The starting design was a 113-residue nanobody directed at human KIAA0992 protein.

Target sequence: GSSGSSGFRPHFLQAPGDLTVQEGKLCRMDCKVSGLPTPDLSWQLDGKPVRPDSAHKMLVRENGVHSLIIEPVTSRDAGIYTCIATNRAGQNSFSLELVVAAKESGPSSG

Starting binder sequence: QVQLVESGGGLVQPGRSLRLSCAASGYTIKYHPLAWYRQAPGKQRELVASILVGVPPEYADSVKGRFTISRDNGKNTVYLQMNSLKPEDTAVYYCNVNSPKYWGQGTQVTVSS

Computed backbone of the complex, before any changes:
Amino acid sequence: GSSGSSGFRPHFLQAPGDLTVQEGKLCRMDCKVSGLPTPDLSWQLDGKPVRPDSAHKMLVRENGVHSLIIEPVTSRDAGIYTCIATNRAGQNSFSLELVVAAKESGPSSG
Amino acid sequence: QVQLVESGGGLVQPGRSLRLSCAASGYTIKYHPLAWYRQAPGKQRELVASILVGVPPEYADSVKGRFTISRDNGKNTVYLQMNSLKPEDTAVYYCNVNSPKYWGQGTQVTVSS
């Protein structure tokens, strides 16, 4: 076996709770993860991979912070998100529900 | 409010079996990652077994082939079947749902003659 490595599996130190975001607005899911080697993260919605595109951006920030940014949020973005962190020492994950609230459609207040 | 209640621990002789249960209330486990961790005196908490969303169950090398993690979504309960127990399995076992969020308070398993 390999020797000399003192790595450890990913651990989520912070993870977002469930969210409600109005359609058309910005959703930000921030988490903080530790691990050695530095983990790779991936995101799923209802078991399907979330692919980066103009409305879905995945950022790697300092100190183990990762973000999934969705702008603009649509009804298709609602569901159960899972973030999976992986390195050669193992895996870990968390999940949350995103509820997408409809746009305000009338002139009367709420 | 979310509660995880472990049960099934105890003192057993080497070679015997135990089944740990973790009943969840206030939170549906069906859609979320599940795991069992353990912590022996003087050691760091370590993963024993996990069911992550969309992947096969995962086991620590030290328990592979002896332990089986499972879930019963109808009872909202996760299980750890522990066969061929060894003294080195002695630890407090913790149920985890949707790490890092929900943890049980732990159940003691002691394997000793």

Numbering runs sequentially along each chain, with no antibody scheme. Every structure and outcome here was computed, and none was checked by experiment.

The binder sat along a target strand, with its H32 and N98 hydrogen-bonded to target S95, its P33 against S93 and F94, and its L52 against Q91. In CDR3, P100 met target F12 and A15, while K101 bonded to the target backbone. Framework residues Y37 and L47 held target R9.

## Trial 1

H to F at position 32, N to G at 98 and P to N at 100 had an unfavorable predicted effect on binding. The edits removed both side chains that bonded to target S95, a plausible cost, but the variant could not be placed reliably. The starting design remained the incumbent.

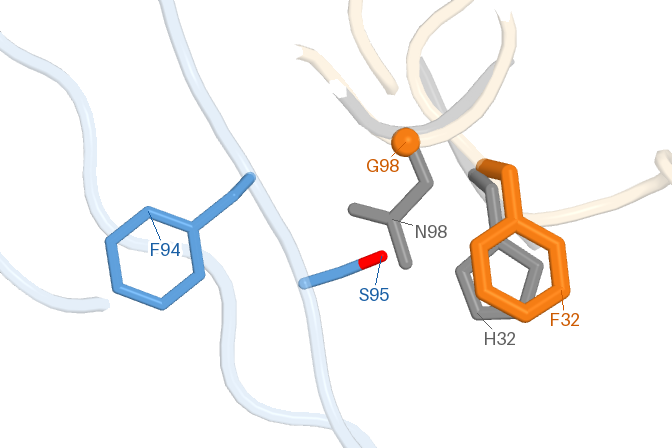
H to F at 32 and N to G at 98, overlaid on the earlier pose near target F94 and S95, with old side chains gray, new ones orange and target residues blue. These views use one predicted model apiece and draw its polar contacts as dashes; only those that persist from model to model count as bonds in the text.

## Trial 2

With L to F at position 52 and N to V at 98, the binder was predicted to bind less tightly. Valine cannot reproduce asparagine's side-chain bonds to target S95, and phenylalanine added bulk near target Q91. The pose was uncertain, and either edit could have been responsible.

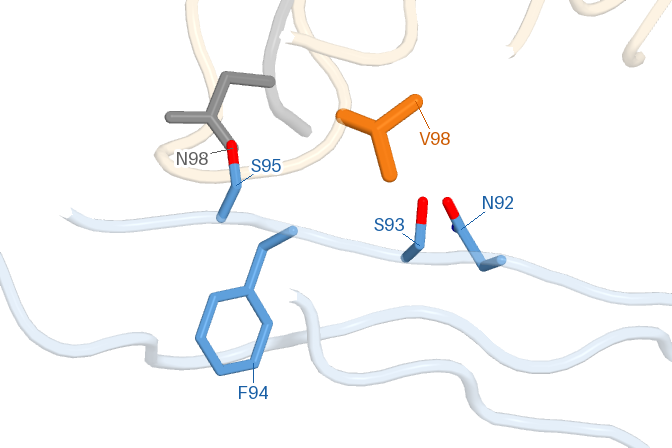
N to V at 98, overlaid on the earlier pose beside target N92 to S95.

## Trial 3

Predicted binding after S to G at position 99 deteriorated. This CDR3 serine had only grazed target N92 to F94, and no dependable pose emerged, so contacts did not explain the loss.

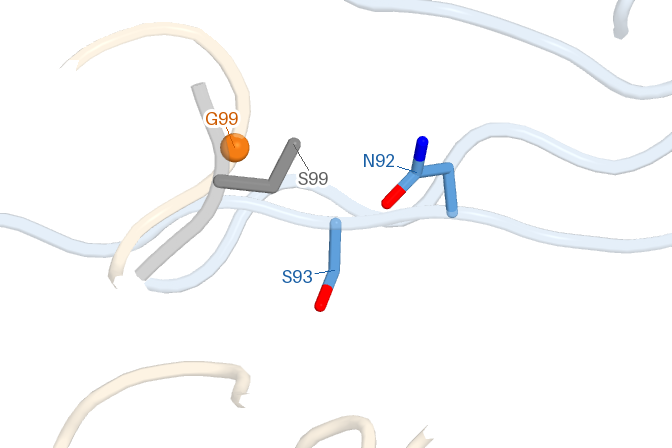
S to G at 99, near target N92 and S93.

## Trial 4

Next came Y to R at position 31, P to L at 33 and E to D at 58, giving a looser predicted binder than the incumbent. Only the proline had made substantial contact, on target S93 and F94. That made its loss a suspect, though the variant's placement was unresolved.

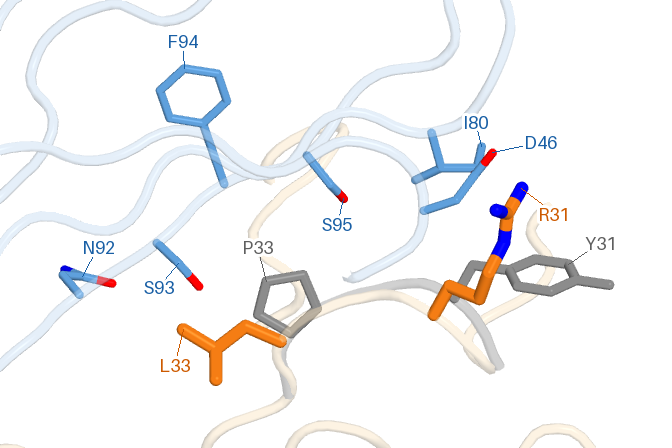
P to L at 33 and Y to R at 31, overlaid on the earlier pose near target I80, S93 and F94.

## Trial 5

L to V at position 52 had a strongly favorable predicted effect. This CDR2 side chain moved from target Q91 to I84, a hydrophobic partner suited to valine. In CDR1, Y31 gained packing on target D46 and a backbone hydrogen bond to T82, which the binder's P33 now also touched. Binder L47 left target R9, and binder P100 left F12 and A15.

The shorter side chain seemed to let the whole binder settle differently. This became the incumbent.

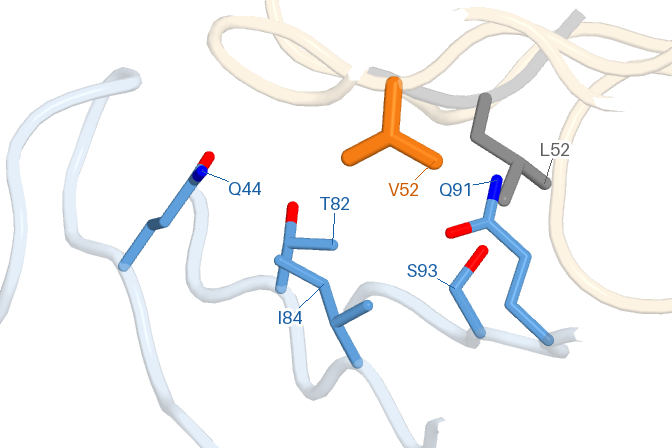
L to V at 52, among target T82, I84 and Q91.

## Trial 6

With Y to V at position 31, H to Y at 32 and S to I at 99, the modelled binder held far less tightly. Position 31 lost target G47 and its backbone bond to T82, and position 32 lost its bond to S95. Even the binder's unedited P33 and N98 shed contacts, suggesting that the disturbance spread.

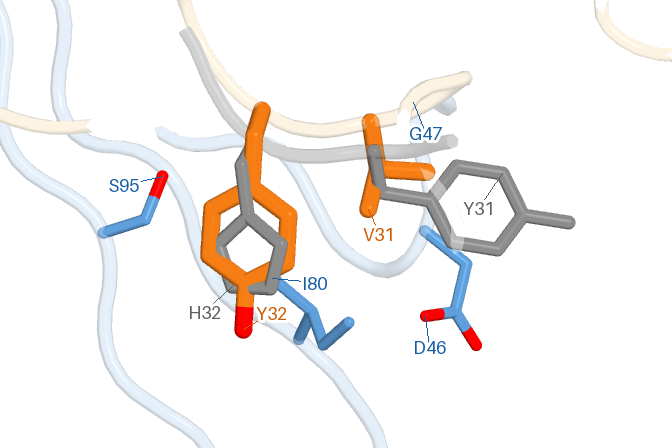
Y to V at 31 and H to Y at 32, near target D46, I80 and S95.

## Trial 7

Computed binding after Y to Q at position 31, P to T at 33 and E to A at 58 deteriorated sharply. No trustworthy pose remained. The edits removed two rings that had rested on the target and a salt bridge to target R9, any of which might have mattered.

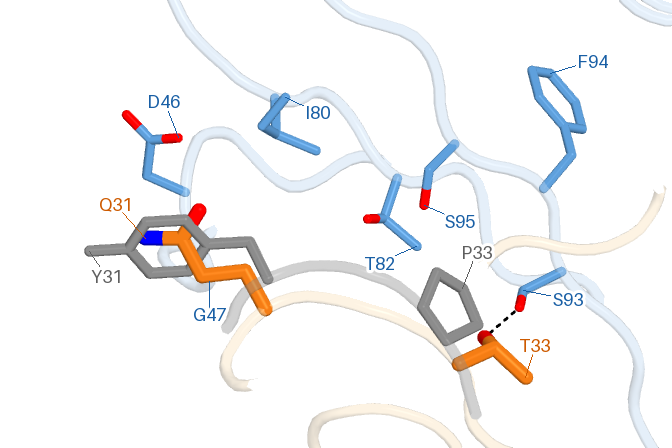
Y to Q at 31 and P to T at 33, near target D46, I80, T82 and S93.

## Trial 8

Here the edit was V to T at position 53, and the binder was predicted to be about as tight as the incumbent. The backbone bond to target Q44 survived this similarly sized, more polar replacement, while packing on G47 lapsed. The edit was not kept.

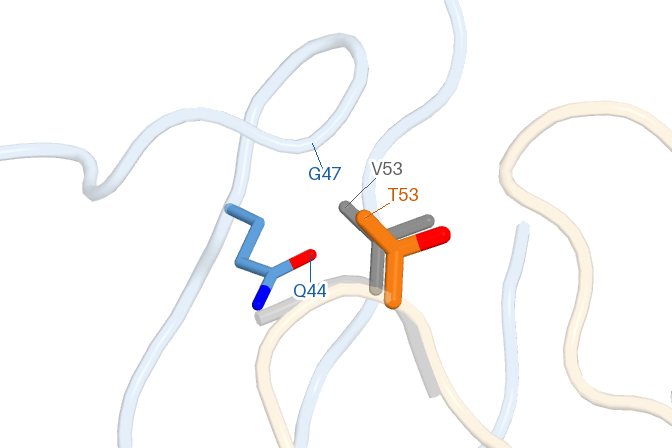
V to T at 53, beside target Q44 and G47.

## Trial 9

P to Q at position 33 and N to T at 98 had a strongly unfavorable predicted effect. The compact proline had fitted against target T82, S93 and S95, and the asparagine had bonded to both the backbone and side chain of S95. Polarity alone may not have replaced that geometry, though the new pose was unreliable.

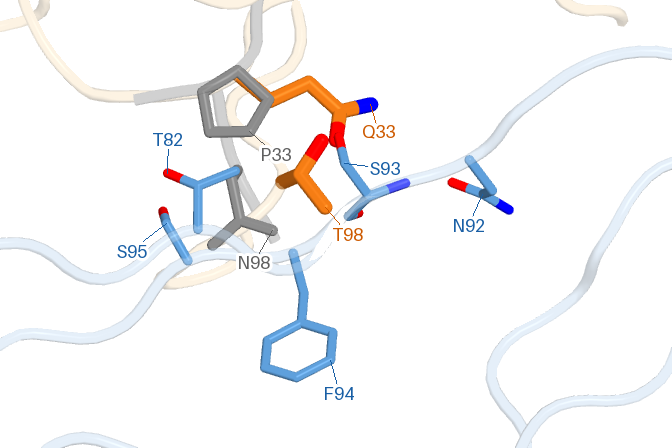
P to Q at 33 and N to T at 98, overlaid on the earlier pose near target T82, S93 and S95.

## Trial 10

With V to N at position 52, P to H at 56 and S to V at 99, the binder was expected to bind far less tightly. The latter two positions had made only glancing contact. A polar amide facing hydrophobic target I84 was one possible cause, but no firm pose supported it.

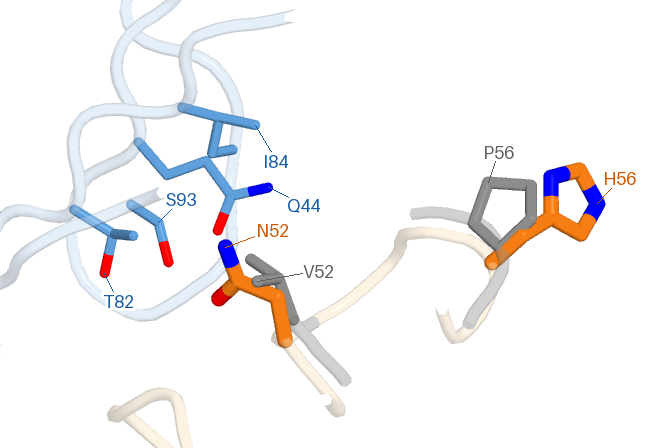
V to N at 52 and P to H at 56, overlaid on the earlier pose near target I84 and S93.

## Trial 11

Predicted binding after N to P at position 98 and S to L at 99 fell steeply. Proline removed the amide that held target S95 and may also have distorted CDR3. The variant could not be positioned with confidence.

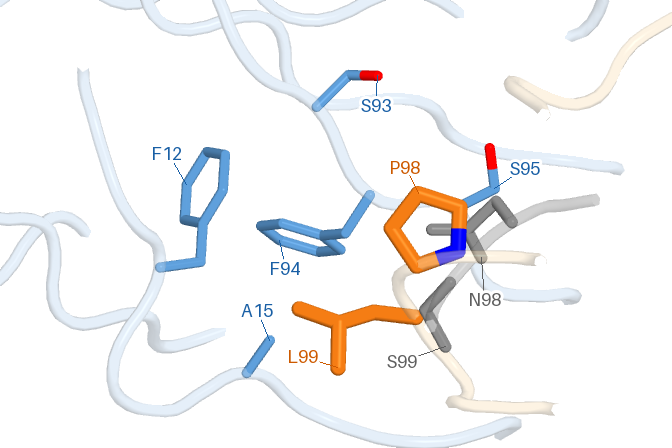
N to P at 98 and S to L at 99, near target F12, F94 and S95.

## Trial 12

The edit under evaluation was Y to R at position 31, and it gave a far looser predicted binder. Arginine formed a salt bridge with target D46 and still touched I80, but lost G47 and the backbone bond to T82. Matching the charge apparently could not replace the aromatic ring's fit.

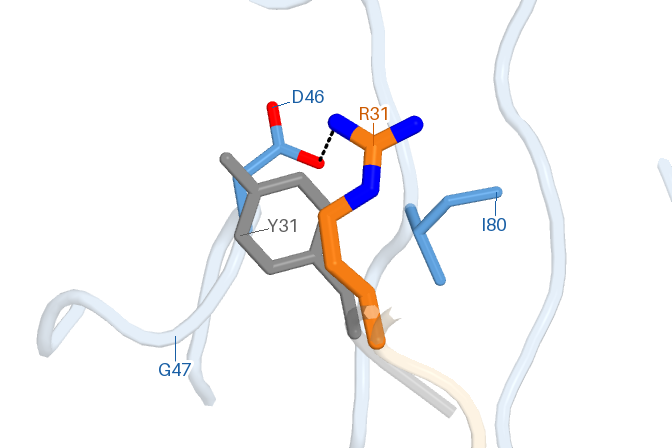
Y to R at 31, against target D46, G47 and I80.

## Trial 13

Y to G at position 31 and S to Y at 50 were strongly unfavorable for computed binding. The new tyrosine lay against target Q91 and N92 and hydrogen-bonded to S93. However, glycine hardly reached the target, binder P33 lost target T82, and binder V53 lost its bond to Q44. The added contacts seemingly could not offset those losses.

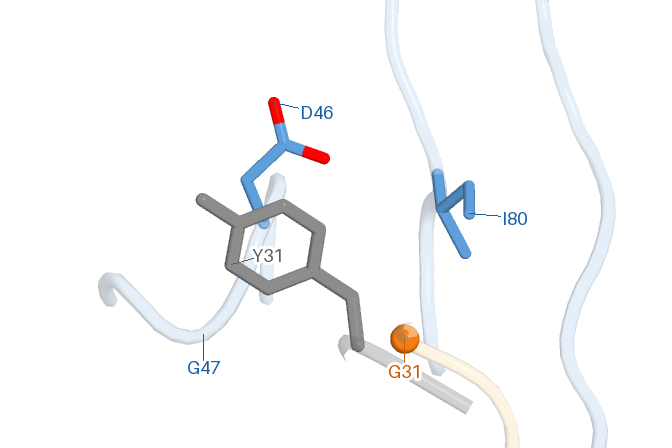
Y to G at 31, near target D46, G47 and I80.

## Trial 14

With Y to W at position 31 and V to I at 52, the modelled binder held about as tightly. Tryptophan preserved the packing on target D46, G47 and I80 and the backbone bond to T82, consistent with a preference for aromatic rings. Isoleucine kept target I84 and added S93. The incumbent stayed.

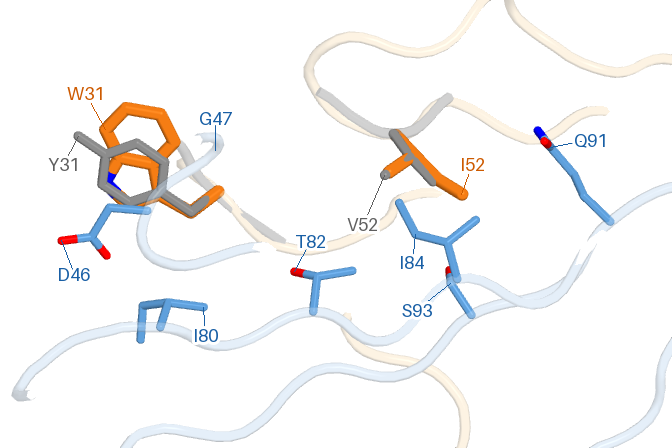
Y to W at 31 and V to I at 52, near target D46, I80, I84 and S93.

## Trial 15

Predicted binding after V to T at position 53 and G to N at 54 improved. Threonine retained the contacts with target Q44 and G47, while asparagine bonded to the G47 backbone, where glycine had made no lasting contact. Since the threonine alone had been neutral, the asparagine probably supplied the gain, perhaps with its neighbor's help. Both edits entered the incumbent.

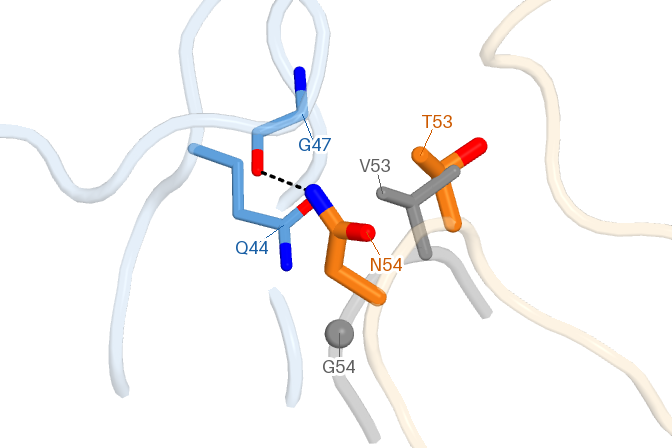
V to T at 53 and G to N at 54, beside target Q44 and G47.

## Trial 16

Next were P to L at position 33, T to Y at 53 and K to N at 101, yielding a far looser predicted binder. Larger residues replaced two that had fitted closely against the target, and the lysine's salt bridge to target D18 was removed. Without a credible pose, the cause stayed open.

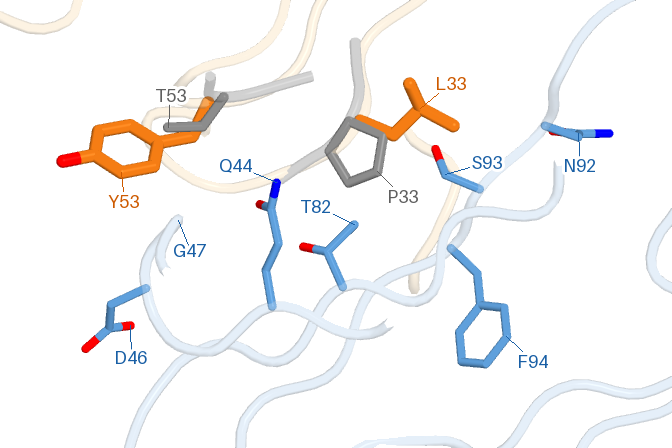
P to L at 33 and T to Y at 53, overlaid on the earlier pose near target Q44, G47, T82 and S93.

## Trial 17

Y to T at position 31 had an unfavorable predicted effect. Threonine kept only target D46, losing G47, I80 and the backbone bond to T82. It was probably too small to span the patch.

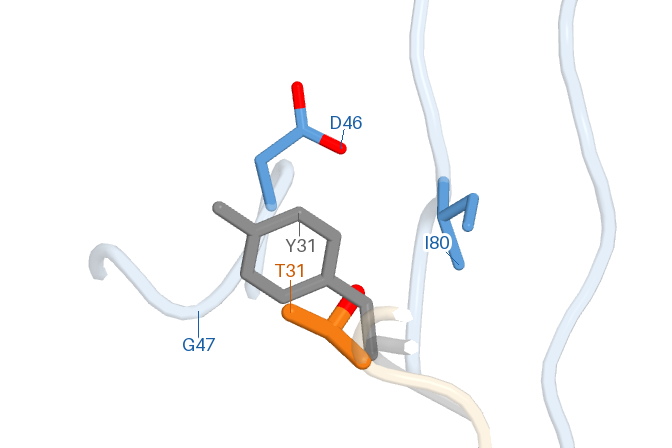
Y to T at 31, near target D46, G47 and I80.

## Trial 18

With L to A at position 34, V to I at 52 and S to G at 99, the binder was predicted to bind more tightly. Isoleucine again reached target S93 as well as I84. Position 34 made no stable target contact before or after, position 99 stayed marginal, and binder K101 lost its salt bridge to target D18.

These contacts did not fully explain the gain, and no single edit could be credited. All three entered the incumbent.

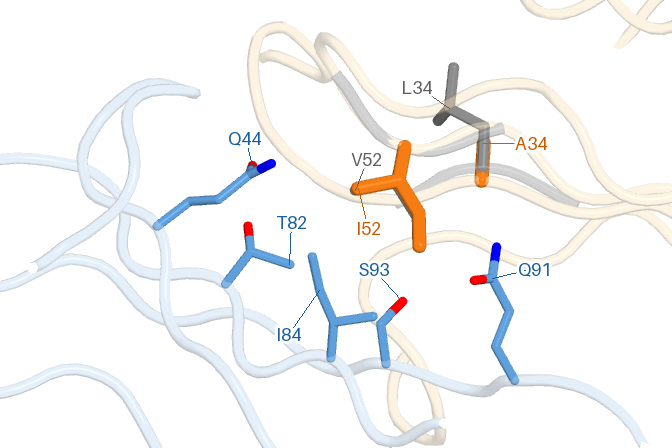
V to I at 52 and L to A at 34, with target T82, I84 and S93.

## Trial 19

Computed binding after T to I at position 53 deteriorated. The backbone bond to target Q44 persisted, but packing on G47 disappeared. That same loss had been harmless in trial 8, so isoleucine's greater bulk or missing hydroxyl may have mattered too. The incumbent stayed.

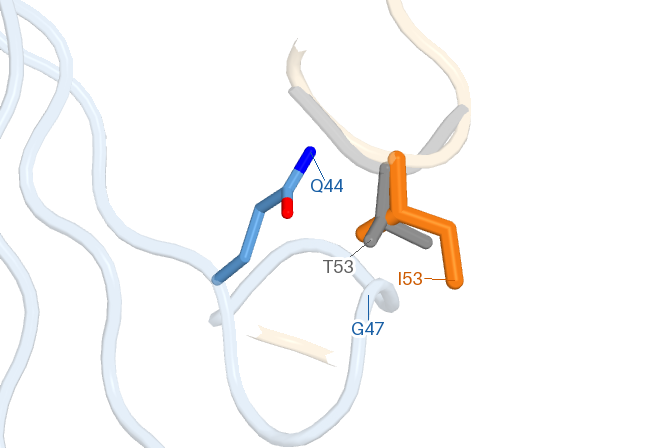
T to I at 53, beside target Q44 and G47.

## What this target wanted

The best design came from trial 18 and was predicted to bind far better than the start. It carried L to A at position 34, L to I at 52, V to T at 53, G to N at 54 and S to G at 99.

Final binder sequence: QVQLVESGGGLVQPGRSLRLSCAASGYTIKYHPAAWYRQAPGKQRELVASIITNVPPEYADSVKGRFTISRDNGKNTVYLQMNSLKPEDTAVYYCNVNGPKYWGQGTQVTVSS

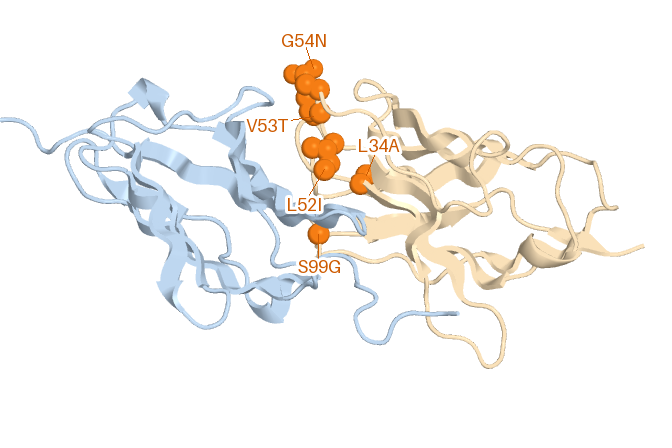
The final complex, with the target pale blue, the binder pale orange and side chains that differ from the start as orange spheres.

The predictions favored a beta-branched hydrophobic residue, valine or isoleucine, at binder position 52 against target I84. They favored an aromatic ring at 31 over target D46 and I80, a small side chain at 53 beside Q44, and asparagine at 54 to bond to the target's G47 backbone.

The favored designs also kept binder H32, P33 and N98, a compact ring and two hydrogen-bonding side chains gathered around target S93 to S95, although these were only ever edited alongside other positions. Binder Y37 and L47 on target R9, and binder E58 on target G90 and Q91, completed the interface.

The predictions argued against nonaromatic residues at 31, even one offering a salt bridge, against extra bulk at 53, and against combinations that replaced the proline at 33 or gave up the bonds to target S95. Glycine at 99 depended on context: it was unfavorable alone in the starting design, yet belonged to the best one.